Researcher: The target is a WXG100 family type VII secretion target from Bacillaceae.

Target sequence: MGGKKVEISGYERTNAIQYAKQIEDGVKDSLERAQNLKAKVVSSHWHGKTYNAFLSYLELLIEFNQDMANALEDHTKAITTLDENIESFTNTNEVRVIKNL

Starting binder: DDDDEELKKEMIKFVKQAKANSTAEITISELAIDALESDKKAKEEAGDDEEVKKQIKDLEELLKLMKELYEEYKELRKQLSELLKEIKND

Computed backbone of the complex, before any changes:
Amino acid sequence: MGGKKVEISGYERTNAIQYAKQIEDGVKDSLERAQNLKAKVVSSHWHGKTYNAFLSYLELLIEFNQDMANALEDHTKAITTLDENIESFTNTNEVRVIKNL
Amino acid sequence: DDDDEELKKEMIKFVKQAKANSTAEITISELAIDALESDKKAKEEAGDDEEVKKQIKDLEELLKLMKELYEEYKELRKQLSELLKEIKND
């Protein structure tokens, strides 16, 4: 009745949590790399029109990564909380389903 | 119930926005690489005194680091696509 569907749903949310954590780690790593690259560029003697264009592009990349890192942290916590609630409910339902089977 | 369904909708909306952002990051990275390559080529054609050679080496290092970052943005988009599939159950 519901045990098979509940198990499949919990399995797929566990995979989503795994991917979300990998993505969060990757975004934070990319943010750090972009910030280190900007520090190197700003401390250089490179100037001119192409320098200004590159720096503008890099600053946009940093802004996108920062926004994504902030949002991912919140959504990863929400996904983890949901999975814990489903796991608690699944354990209760599995006991009842097994008894009835 | 309604809270769980609303949370799933919020996660899908966020992942779609993150994927659109990662697509923009890939495009911007390509433009940034083009800017570095264009400036490097211009300096190579301008001459070969000692200061120009140092600038070219600096540009080559920046280009290497920017290409590494570009590859990370491509991997991010790939991972976001997989996450979206897992959330949608498709």

Modeller: All structures and outcomes here are computed predictions, with no experimental support.

Researcher: What does A35Q do in the binder's first helix?

Modeller: It is predicted to destabilize the complex. A35 only grazes target T50, and with glutamine the binder has no reliable placement. The longer polar side chain may lack room there. The starting binder remains the template, the design each round builds on.

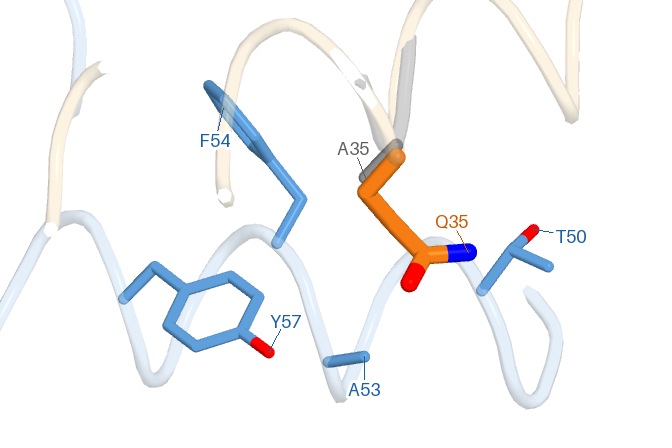
A35Q beside target T50, A53, F54 and Y57, with the old side chain gray, the new one orange and target residues blue. Here and below, any dashes link polar atoms that lie close in one sampled model; the description keeps to bonds found in a majority of the models.

Researcher: What about L65F, L76V and Q79F together in helix 2?

Modeller: The predicted complex is less stable, so all three are dropped. In the template, L65 meets target L37 and K40, L76 meets target I23, V27 and M68, and Q79 also touches I23. The variant's position is uncertain, and no single substitution can be blamed.

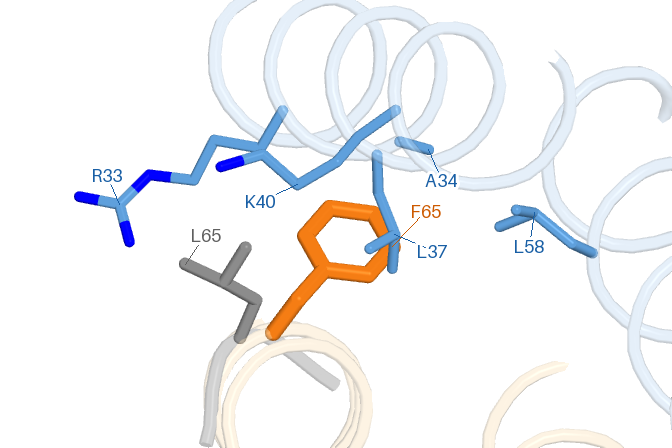
L65F overlaid on the template's pose, near target R33, A34, L37, K40 and L58.

Researcher: And L69F, in the same helix?

Modeller: Destabilization is predicted, and leucine stays. L69 rests against target S30 and A34, whereas the phenylalanine variant finds no dependable fit. Those small residues may let the target helix approach too closely for a rigid ring.

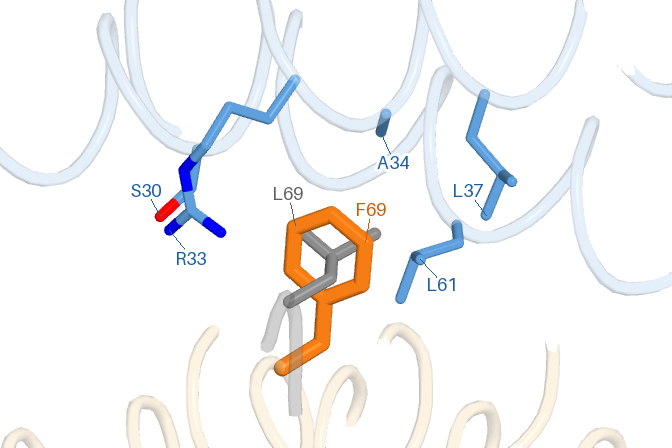
L69F with target S30, R33, A34, L37 and L61.

Researcher: How does D90Q fare at the binder's C-terminus?

Modeller: It is predicted to stabilize the complex greatly and becomes the template. D90 has no steady target contact, while Q90 brushes target E12, so removing a negative charge may ease repulsion. Far away, binder Q55 gains contact with target H45, and binder D58 meets target S44 and hydrogen-bonds to the H45 backbone. Binder L76 loses target I23. The light touch at the terminus hardly explains so large a gain.

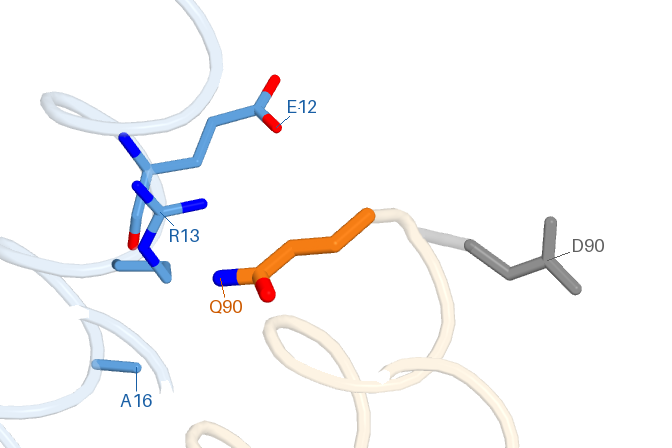
D90Q near target E12, R13 and A16, with the old binder overlaid on the new pose.

Researcher: What happens with M66L in helix 2?

Modeller: A large destabilization is predicted, so methionine is retained. Both side chains touch target L37 and F54, leaving the result unexplained by contacts. Flexible, unbranched methionine may simply fit this hydrophobic patch better.

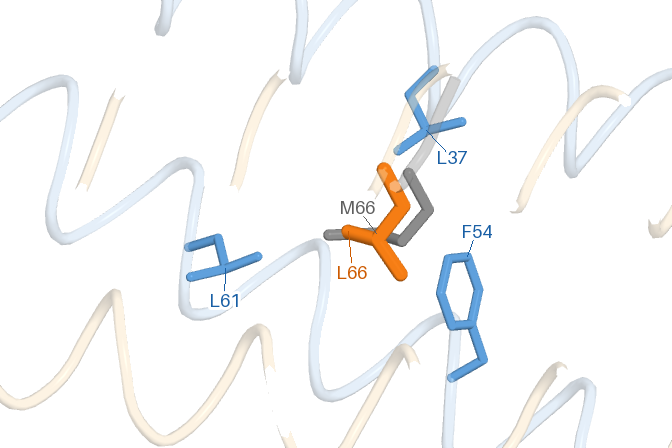
M66L with target L37, F54 and L61.

Researcher: And D3L, at the start of helix 1?

Modeller: This is predicted to destabilize the complex severely, and D3 stays. Neither side chain makes steady target contact, but the binder shifts, and its Q55 and D58 lose their contacts with the target loop at S44 and H45. Why this distant substitution moves it is unclear.

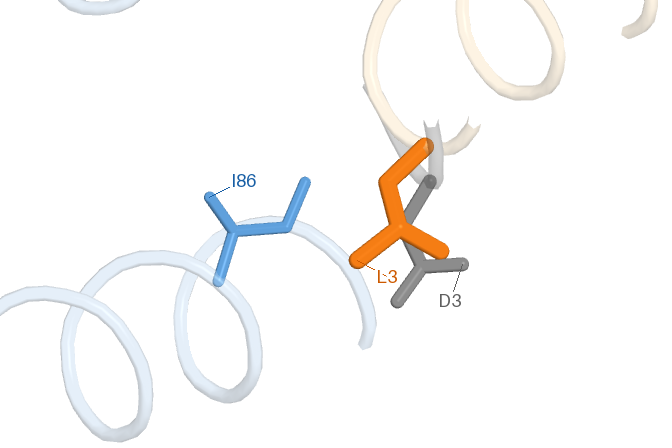
D3L near target I86, with the old binder overlaid on the new pose.

Researcher: What does N21L do, midway along helix 1?

Modeller: Predicted stability is about unchanged, so the template keeps N21. Asparagine touches target F64, and leucine reaches target M68 as well. Binder L76 regains target I23, but binder A24 loses F64, so the changes may cancel.

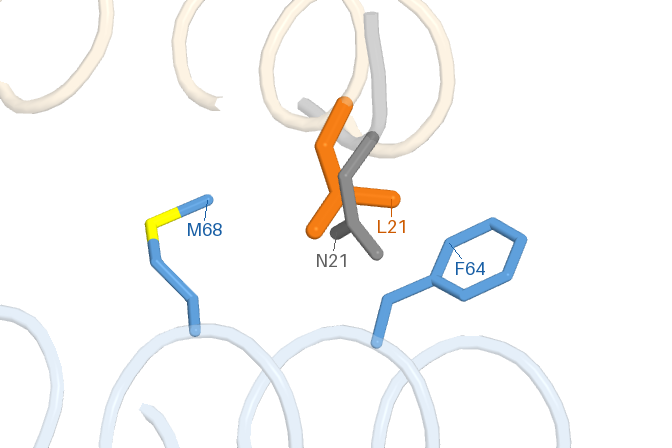
N21L beside target F64 and M68.

Researcher: How about L62F in helix 2?

Modeller: It stabilizes the predicted complex and is carried forward. L62 lies among target L37, K40, V41 and W46. Phenylalanine keeps them all and adds target S44, although binder D58 loses a hydrogen bond to target H45. The ring probably fills this largely hydrophobic corner between helix and loop more completely.

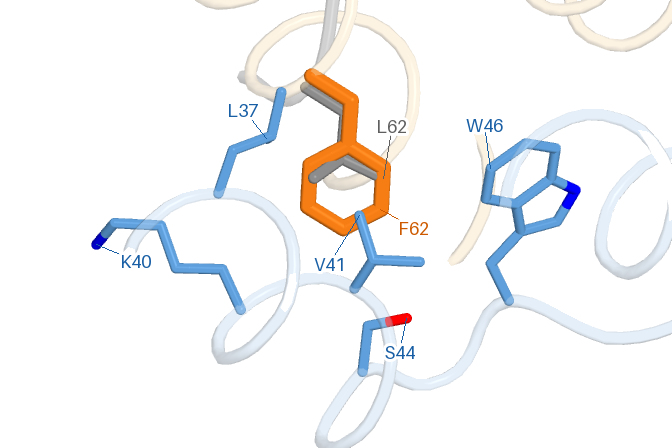
L62F among target L37, K40, V41, S44 and W46.

Researcher: And L76Y, further along that helix?

Modeller: Stabilization is predicted, and Y76 joins the template. Leucine contacts target V27 and M68. Tyrosine lies against target G26, V27 and S30, hydrogen-bonding to S30 and the G26 backbone. Glycine's lack of a side chain plausibly leaves room for a ring with a polar tip. Helix 1 also adjusts, gaining contacts with target D74, H75 and T81 and losing others with target L60, A71 and L72.

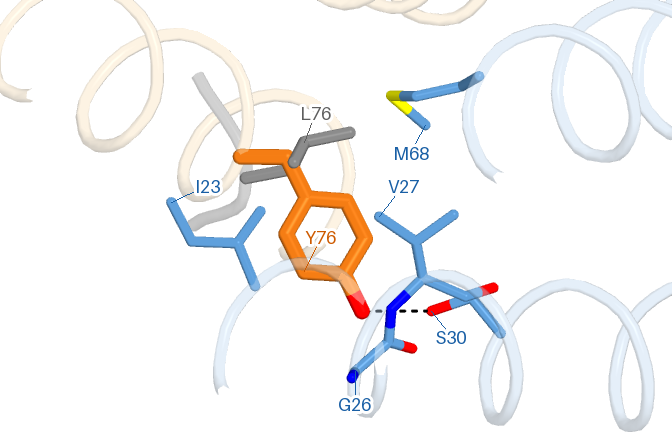
L76Y with target I23, G26, V27, S30 and M68.

Researcher: What comes of D39V, late in helix 1?

Modeller: It is predicted to destabilize the complex sharply and is discarded. D39 sits against target W46 and T50 and hydrogen-bonds to both. Valine's side chain cannot make those bonds, which may be why the variant has no reliable placement.

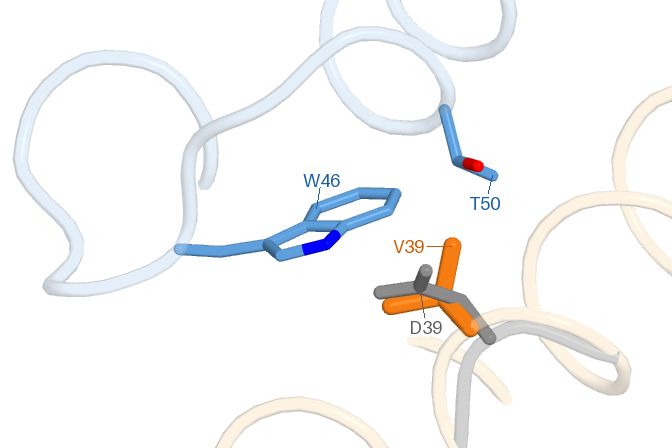
D39V overlaid on the template's pose, beside target W46 and T50.

Researcher: What about E68Q in helix 2?

Modeller: The modelled complex is about as stable as before, and E68 stays. Its salt bridge to target R33 gives way to a glancing contact. Binder L83 and Q90 gain contacts with target A16 and E12, respectively, while binder Y73 loses its hydrogen bond to target N65. This salt bridge appears dispensable.

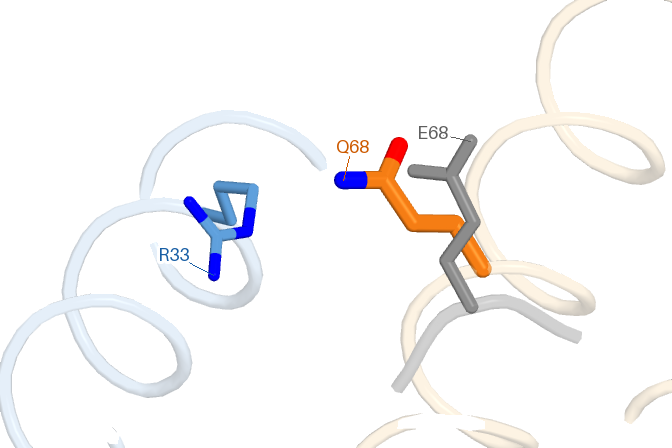
E68Q beside target R33.

Researcher: How does a round combining A18M, D58F and L69M turn out?

Modeller: Strong destabilization is predicted, so none is kept. In the template, A18 in helix 1 touches target L72. In helix 2, D58 meets target S44 and hydrogen-bonds to target H45, while L69 meets target S30 and A34. The variant cannot be positioned with confidence. Crowding or lost hydrogen bonds could be responsible, but this round cannot separate them.

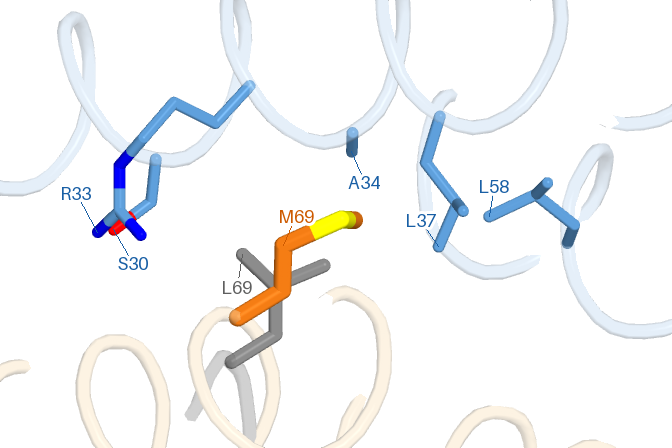
L69M overlaid on the template's pose, near target S30, R33, A34, L37 and L58.

Researcher: And E25A and L31I in helix 1, with L83M in helix 2?

Modeller: Together they are predicted to stabilize the complex, and all enter the template. E25 contacts target L61, F64 and N65, hydrogen-bonding to the N65 backbone, whereas alanine only skims target L61, F64 and M68. I31 keeps leucine's contact with target Y57. L83 touches just target A20, while methionine also reaches target Y19, I23 and H75.

Elsewhere, binder I28 regains target L60, binder N21 and L80 lose target F64 and I23, respectively, and binder E68 loses its salt bridge. Methionine's reach may help, as may removing a charge from a hydrophobic patch, but neither effect is isolated.

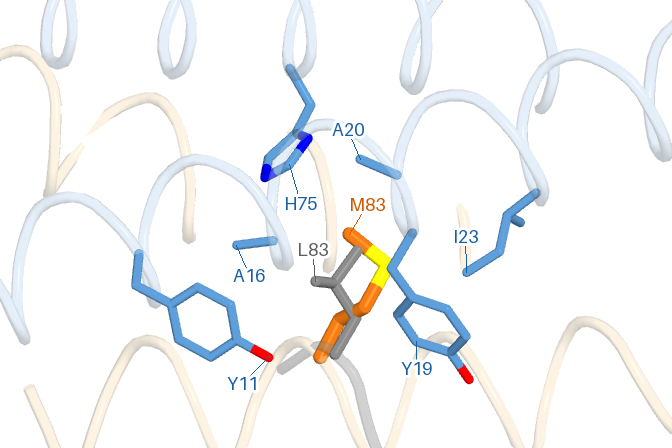
L83M among target Y11, A16, Y19, A20, I23 and H75.

Researcher: What does Y76W do?

Modeller: It leaves predicted stability essentially level, so tyrosine remains. Tryptophan keeps the contacts with target G26, V27 and M68 and the hydrogen bond to target S30, but lacks tyrosine's bonds to the G26 and V27 backbone. Binder L65 and L80 gain contacts, while binder E82 loses its bond to target Y19. Either hydrogen-bonding ring seems to suit this site.

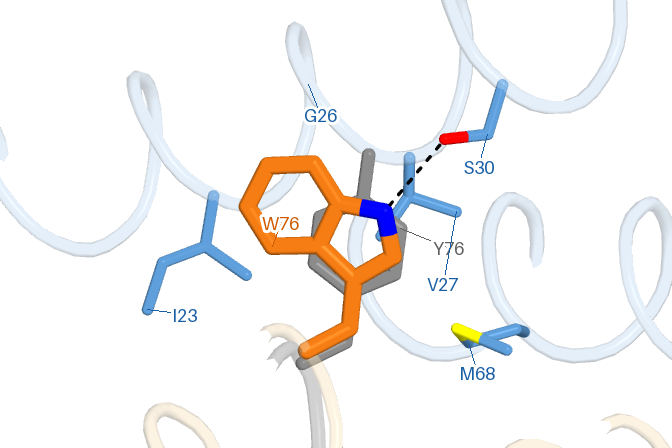
Y76W with target I23, G26, V27, S30 and M68.

Researcher: And Y73L, one helical turn away?

Modeller: The complex is predicted to be greatly destabilized, and Y73 is retained. Tyrosine lies against target L61, N65 and M68 and hydrogen-bonds to N65, while leucine scarcely reaches target S30 and L61. Contacts around binder D4 and L7 also rearrange. The shorter side chain probably leaves a gap.

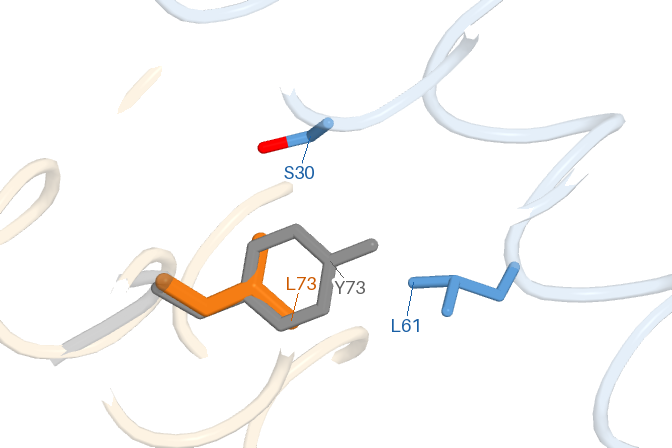
Y73L near target S30 and L61, with the old binder overlaid on the new pose.

Researcher: What about F14V in helix 1?

Modeller: No real change in stability is predicted, and the template keeps F14. Valine preserves the contacts with target D74 and H75 and adds target A71, while binder D39 loses its packing against target W46. A ring seems unnecessary here.

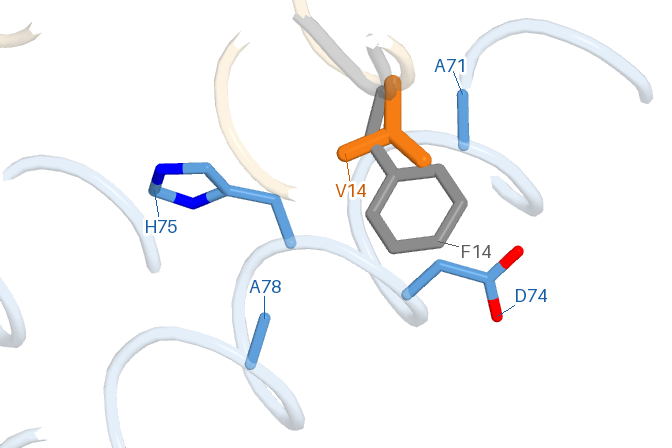
F14V beside target A71, D74, H75 and A78.

Researcher: Which design ranks best overall?

Modeller: The one carrying E25A, L31I, L62F, L76Y, L83M and D90Q. Its interface is confidently modelled, and its complex is predicted to be far more stable than the starting one.

Its sequence: DDDDEELKKEMIKFVKQAKANSTAAITISEIAIDALESDKKAKEEAGDDEEVKKQIKDLEEFLKLMKELYEEYKEYRKQLSEMLKEIKNQ

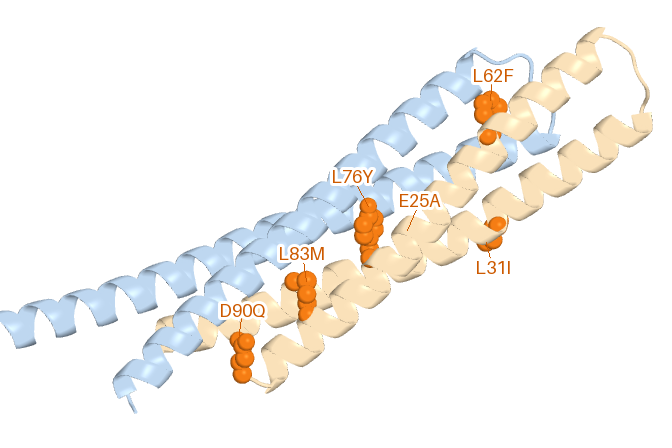
The whole final complex, with the target pale blue, the binder pale orange and side chains that differ from the start as orange spheres.

Researcher: What does this target want from a binder?

Modeller: The predictions favor two helices with a mostly hydrophobic face. In helix 1, binder L7 and M11 cover the target's A78 to L82 stretch, and binder I28, I31, A32 and L36 cover the patch around target F54, Y57 and F64. In helix 2, they favor phenylalanine at 62 beside target W46, flexible methionine at 66, leucine at 69, and rings that can hydrogen-bond: tyrosine at 73, and tyrosine or tryptophan at 76. Binder A25, I31 and M83 are supported only as a set.

They also favor polar anchors, with binder D39 bonding to target W46 and T50 and, less certainly, binder D58 holding target H45. At the binder's ends, they prefer aspartate at 3 and neutral glutamine at 90. Positions 14, 21 and 68 tolerate the alternatives tried. They argue against glutamine at 35, phenylalanine at 69, valine at 39, and leucine at 3, 66 or 73.